# Nanobody design against Activating signal cointegrator

The target was Activating signal cointegrator, possibly a single domain of it.

Target sequence: MTIHIVAIQPDYFQPVLKRERRAVLLNEGDYIKEDFLFIREFVFDDTGKNPPTATGACVAGVITDVYKTGTGDVLLSFDLLFVYSYVLINWGLTRGDLLKLSIYPDFLEELFTAHPHSPVFYAIAYRMIEEADL

Starting nanobody (each chain is numbered sequentially, without an antibody scheme): QVQLQESGGGLVQPGGSLRLSCIASGRIGSNYIIGWFRQVPGKERTFVSGIGQSNDQPYYVNSVKGRFTISRDRAKNTVYLQMNSLKPEDTAVYYCAAQNVDTRGAYWGQGTQVTVSS

Every structure and binding outcome described here was predicted computationally, not measured.

## 1. I33->K + S54->P + P58->I

Nanobody I33 (CDR1) packed against target F42, F44 and P52. In CDR2, S54 touched target V6 and hydrogen-bonded to the A7 and N27 backbones, while P58 grazed target Q9.

The mutant was predicted to impair binding severely and had no reliable pose. Lysine may have suited the hydrophobic patch poorly, and proline lacks a backbone NH, but the effects could not be separated.

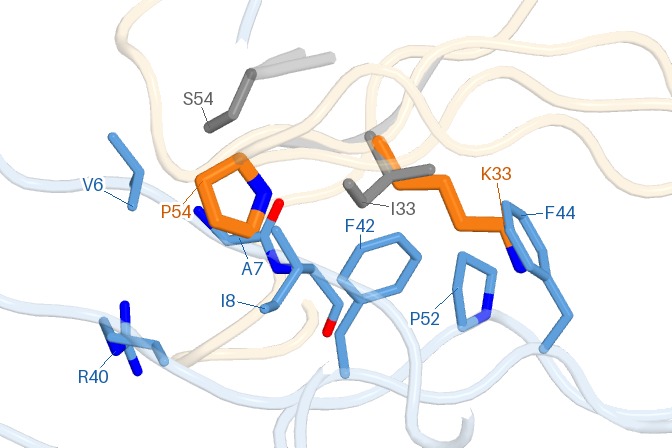
I33->K and S54->P overlaid on the earlier pose near target V6, A7, F42, F44 and P52, with old side chains gray, new ones orange and target residues blue. The close-ups each come from a single predicted structure, whose polar contacts are dashed; the text counts only contacts that most of the models share.

## 2. Q99->L

Q99 in CDR3 rested against target P51.

The modelled interaction got weaker. Leucine would seem a reasonable partner for proline, and without a dependable pose the loss went unexplained.

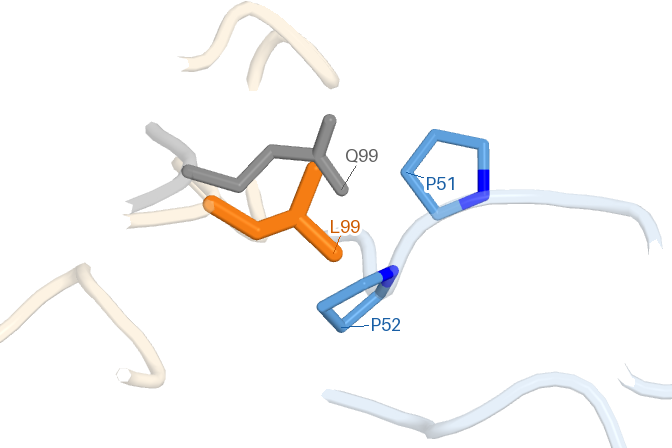
Q99->L overlaid on the earlier pose beside target P51 and P52.

## 3. N31->D + S54->A + Q99->L

N31 (CDR1) brushed target R40 and H115. S54 contacted target V6, A7 and N27, and Q99 touched target P51.

This combination was expected to enhance affinity and became the baseline. D31 packed on target I5 and bonded to its backbone, A54 kept the N27 backbone bond, and L99 lay against target P52. S30 gained contacts with target V6 and A7, although V101 left target T53 and A54. Since Q99->L alone had been unfavorable, the gain probably depended on one or both accompanying substitutions.

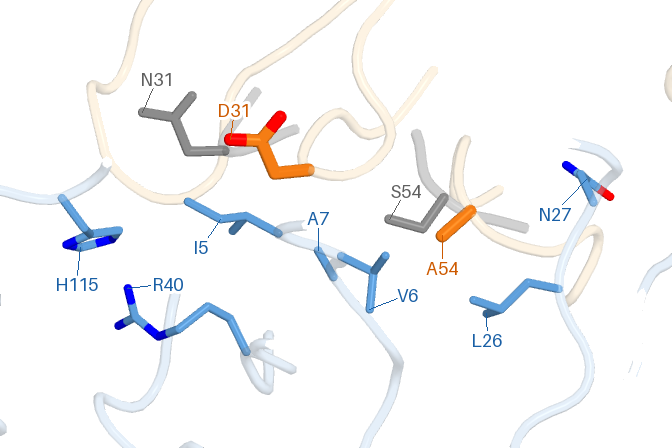
S54->A and N31->D near target I5, V6, A7, N27 and R40.

## 4. Q53->H + A54->L + V101->I

The backbones of CDR2 residues Q53 and A54 bonded to target N27. V101 (CDR3) packed against target A7 and F42.

Predicted affinity fell. H53 reached target V6 and A7 and L54 met I8 and Y12, but I101 made only glancing contacts. S30 and D31 lost their backbone pairing with the target, suggesting that the larger side chains had displaced CDR1.

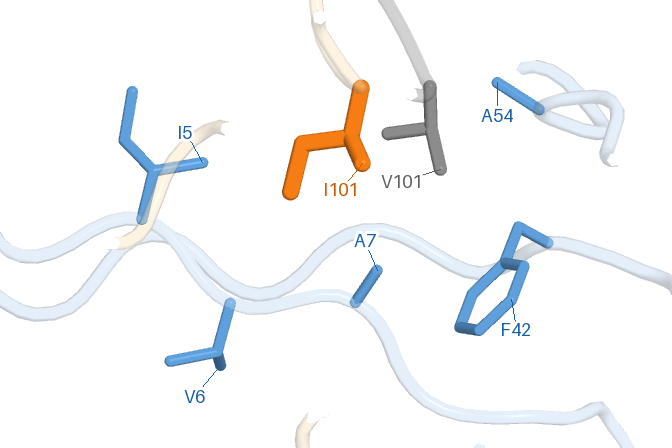
V101->I near target A7, F42 and A54.

## 5. D31->Y + D56->T + Q57->R

D31 held target I5. In CDR2, D56 hydrogen-bonded to target N27 but sat near the like-charged D73, and Q57 contacted target Q9 and D11.

The modelled interaction got much weaker, with no credible pose. Tyrosine or arginine may have been too bulky, though no single cause could be identified.

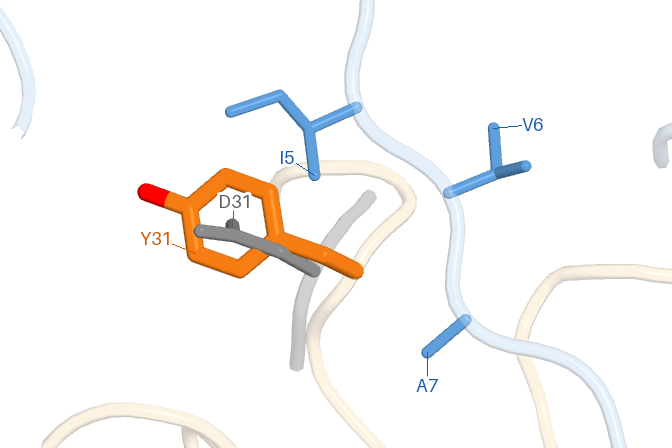
D31->Y beside target I5, V6 and A7.

## 6. S30->R + A54->R + Y59->F

S30 (CDR1) lay along target I5, V6 and A7, and A54 bonded to target N27. Y59 (CDR2) packed on target F44 and D46 and hydrogen-bonded to D46.

These substitutions were expected to reduce affinity sharply, and the nanobody could not be placed with confidence. The arginines may have crowded closely fitting backbones, while phenylalanine lacked the hydroxyl available to target D46.

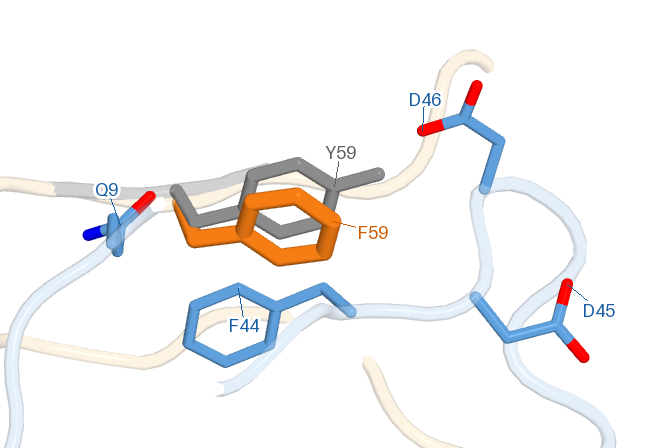
Y59->F overlaid on the earlier pose near target Q9, F44 and D46.

## 7. D31->N + I34->L

D31 met target I5 through both packing and a backbone bond. Neighboring CDR1 residue I34 had no stable target contact.

Binding was predicted to suffer. N31 kept the packing but lost the bond, and Q53 lost its bond to target N27. L34 still made no steady contact, so either the lost charge or altered internal packing could have shifted the loops.

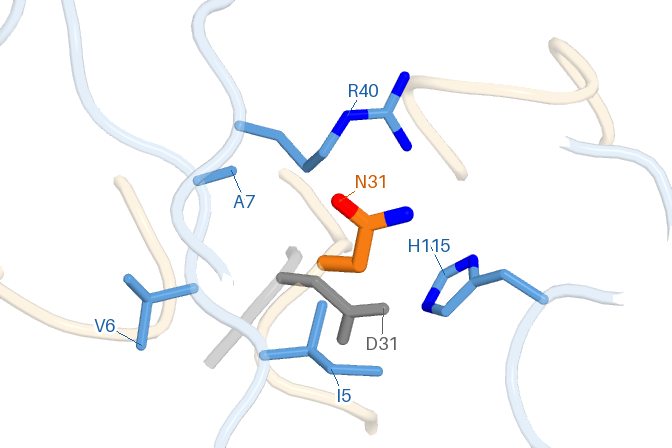
D31->N near target I5, V6, A7 and R40.

## 8. S30->T + D56->E

S30 touched target V6 and bonded to the I5 and A7 backbones. D56 bonded to target N27.

The pair was predicted to impair binding. T30 retained target I5 and V6 but lost the A7 bond. E56 moved to target I8 and Q9, and Q57 stopped packing on Q9. The new contacts apparently did not make up for those surrendered.

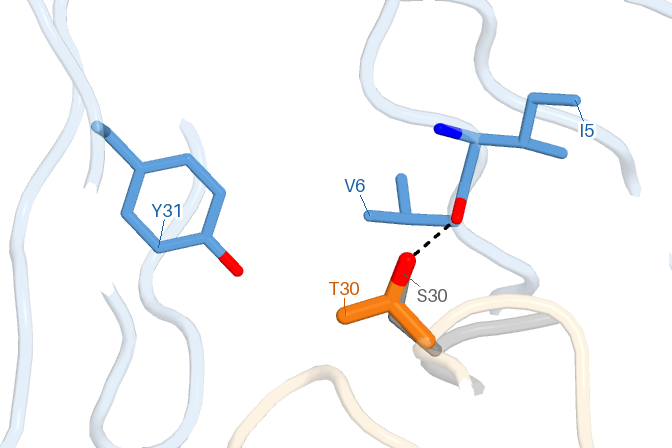
S30->T beside target I5, V6 and Y31.

## 9. S30->A + G52->R + N55->F

S30 engaged target I5 through A7. In CDR2, G52 skimmed target N27, and N55 lightly touched target I8, L25 and N27.

Expected affinity dropped steeply, and no trustworthy pose emerged. Alanine removed a hydrogen-bonding hydroxyl, and the large CDR2 side chains may not have fitted.

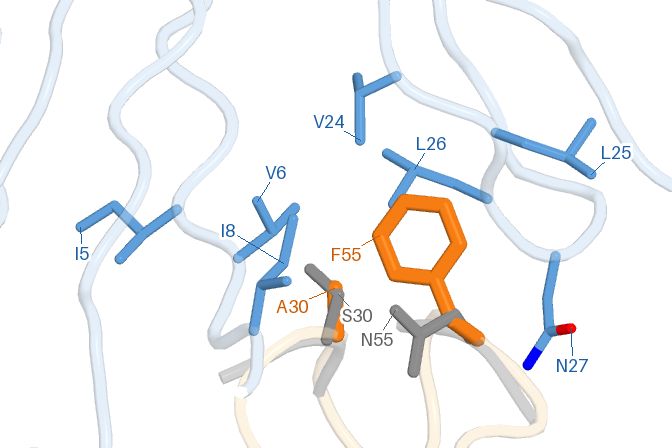
N55->F and S30->A overlaid on the earlier pose near target I5, V6, I8, L25 and N27.

## 10. G50->E + A54->G

G50 (CDR2) sat at the edge of target F44, and A54 paired with the target N27 backbone.

The modelled interaction became far weaker, leaving the pose uncertain. Glutamate may have forced a charge against the aromatic patch, and glycine may have loosened CDR2.

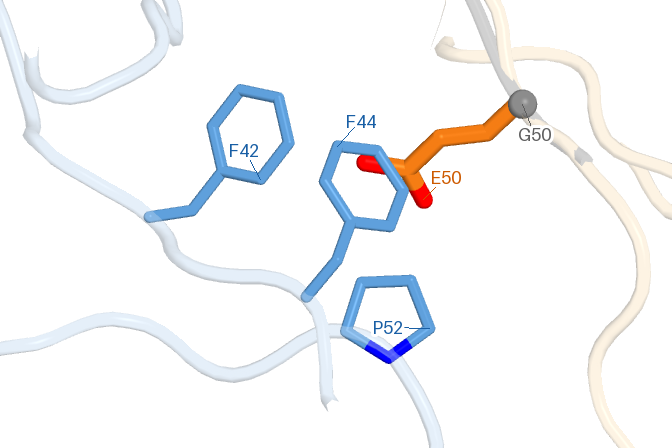
G50->E overlaid on the earlier pose near target F42, F44 and P52.

## 11. D31->P + D56->T

D31 bonded to the target I5 backbone, and D56 to target N27.

The mutant was expected to reduce affinity. P31 packed along target I5, V6 and A7 without the backbone bond, and T56 only brushed target Y12. S30 lost target V6 and A7, although Q53 picked them up. Proline plausibly disrupted CDR1's pairing with this strand.

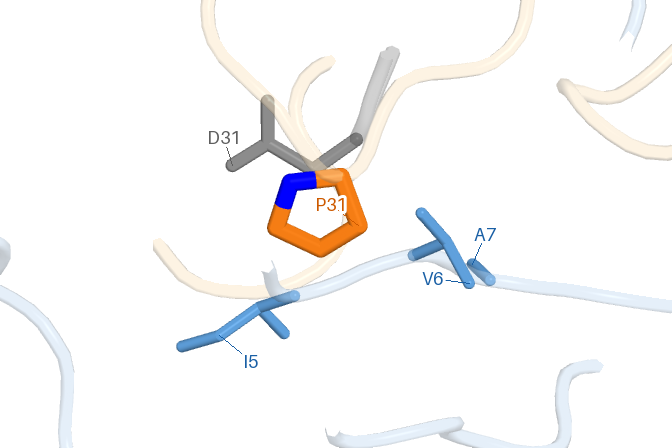
D31->P against target I5, V6 and A7.

## 12. L99->I + V101->H

In CDR3, L99 packed on target P52, and V101 on target A7 and F42.

The modelled interaction weakened. I99 touched target F42 and P52, while H101 traded its packing for a backbone bond to target A54. Framework K65 gained a salt bridge to target D46, but F47 lost its hold on target G48. The CDR3 changes may have tilted the nanobody.

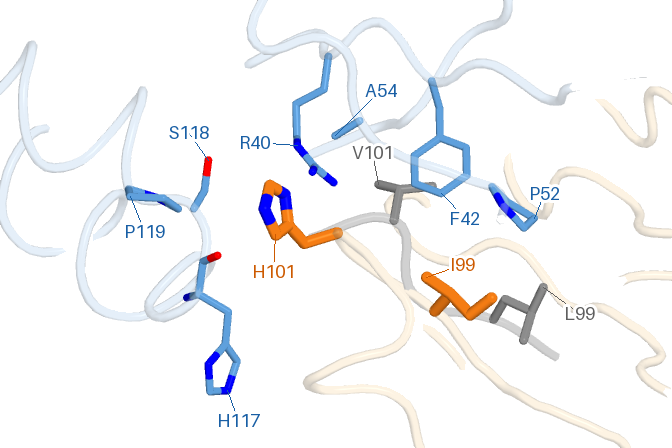
V101->H and L99->I near target R40, F42, P52 and A54.

## 13. G52->A

G52 made only faint contact with target N27.

Alanine was predicted to improve binding and joined the baseline. A52 packed against target F42, while V101 shifted from target A7 to A54 and Q57 lost its backbone bond to target Q9. The methyl group probably filled a small hydrophobic gap.

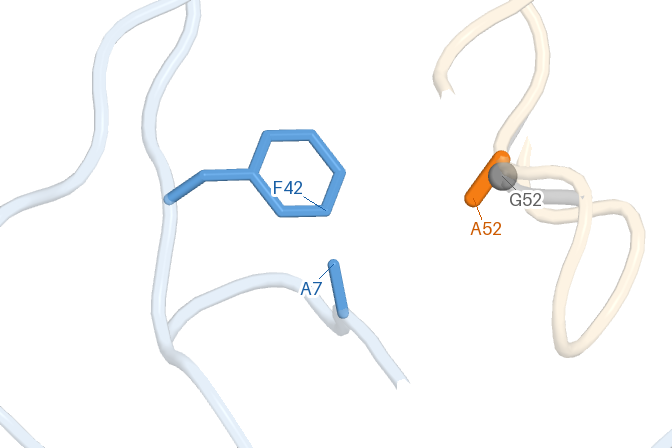
G52->A beside target A7 and F42.

## 14. S30->Q + D102->N

S30 touched target V6 and paired with the A7 backbone. D102 (CDR3) packed on target R40 and H115 and formed a salt bridge with R40.

The modelled interaction got stronger, and both substitutions were carried forward. Q30 kept serine's contacts and added hydrogen bonds to target N27 and Y31. N102 held target R40 through a hydrogen bond and packing, and V101 regained its backbone bond to target A54. Glutamine's reach may have helped, but neither substitution was tested alone.

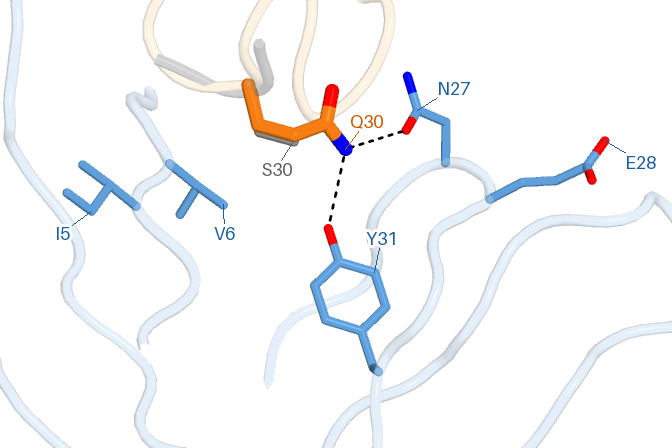
S30->Q near target V6, N27 and Y31.

## 15. Y59->S

By this stage Y59 packed only on target F44.

Predicted binding was essentially unchanged, so the baseline kept tyrosine. S59 still touched target F44 and bonded to Q9, while Q30 lost its bond to target N27. The aromatic ring appeared dispensable here.

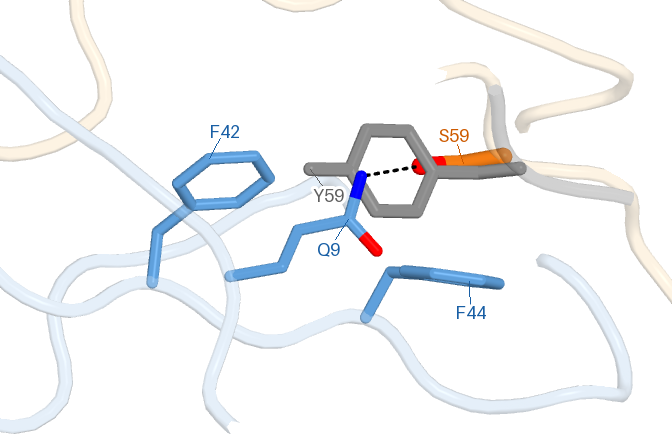
Y59->S near target Q9, F42 and F44.

## Final design and target preferences

Mutant 14 was the best overall, with a confidently modelled interface and far stronger predicted binding than the start. It carried S30->Q + N31->D + G52->A + S54->A + Q99->L + D102->N.

Final sequence: QVQLQESGGGLVQPGGSLRLSCIASGRIGQDYIIGWFRQVPGKERTFVSGIAQANDQPYYVNSVKGRFTISRDRAKNTVYLQMNSLKPEDTAVYYCAALNVNTRGAYWGQGTQVTVSS

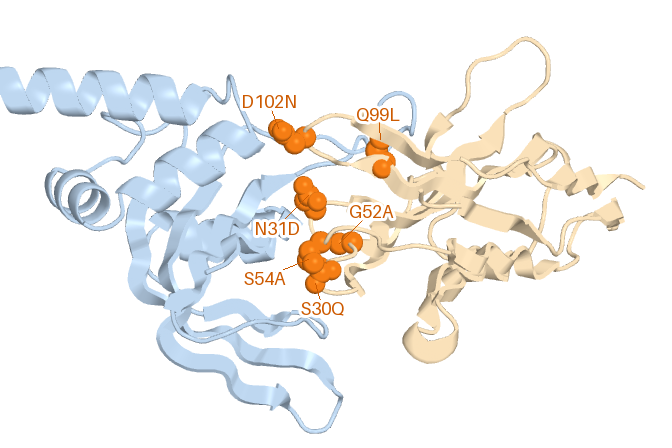
The final complex, with the target pale blue, the nanobody pale orange and side chains that differ from the start as orange spheres.

The predictions favored covering target F42, F44, P51 and P52 with hydrophobic or aromatic side chains, here I33, F37, F47, A52, L99 and V101. Alanine at 52 was the only gain traced to a single substitution. Leucine at 99 depended on context, and position 59 tolerated serine.

Elsewhere, the models favored backbone pairing: Q30 with target A7, A54 with N27, framework F47 and N62 with G48 and D46, and nanobody V101 with target A54. The preferred side chains were long and neutral but polar at 30, aspartate at 31 and alanine at 54. Target R40 accepted a neutral hydrogen-bonding partner at 102, while R74 formed a salt bridge with target D73.

The predictions argued against charges beside the hydrophobic patch, proline at 31 or 54, and larger residues at 54 or 101. These warnings came from combined substitutions, so each remained tentative.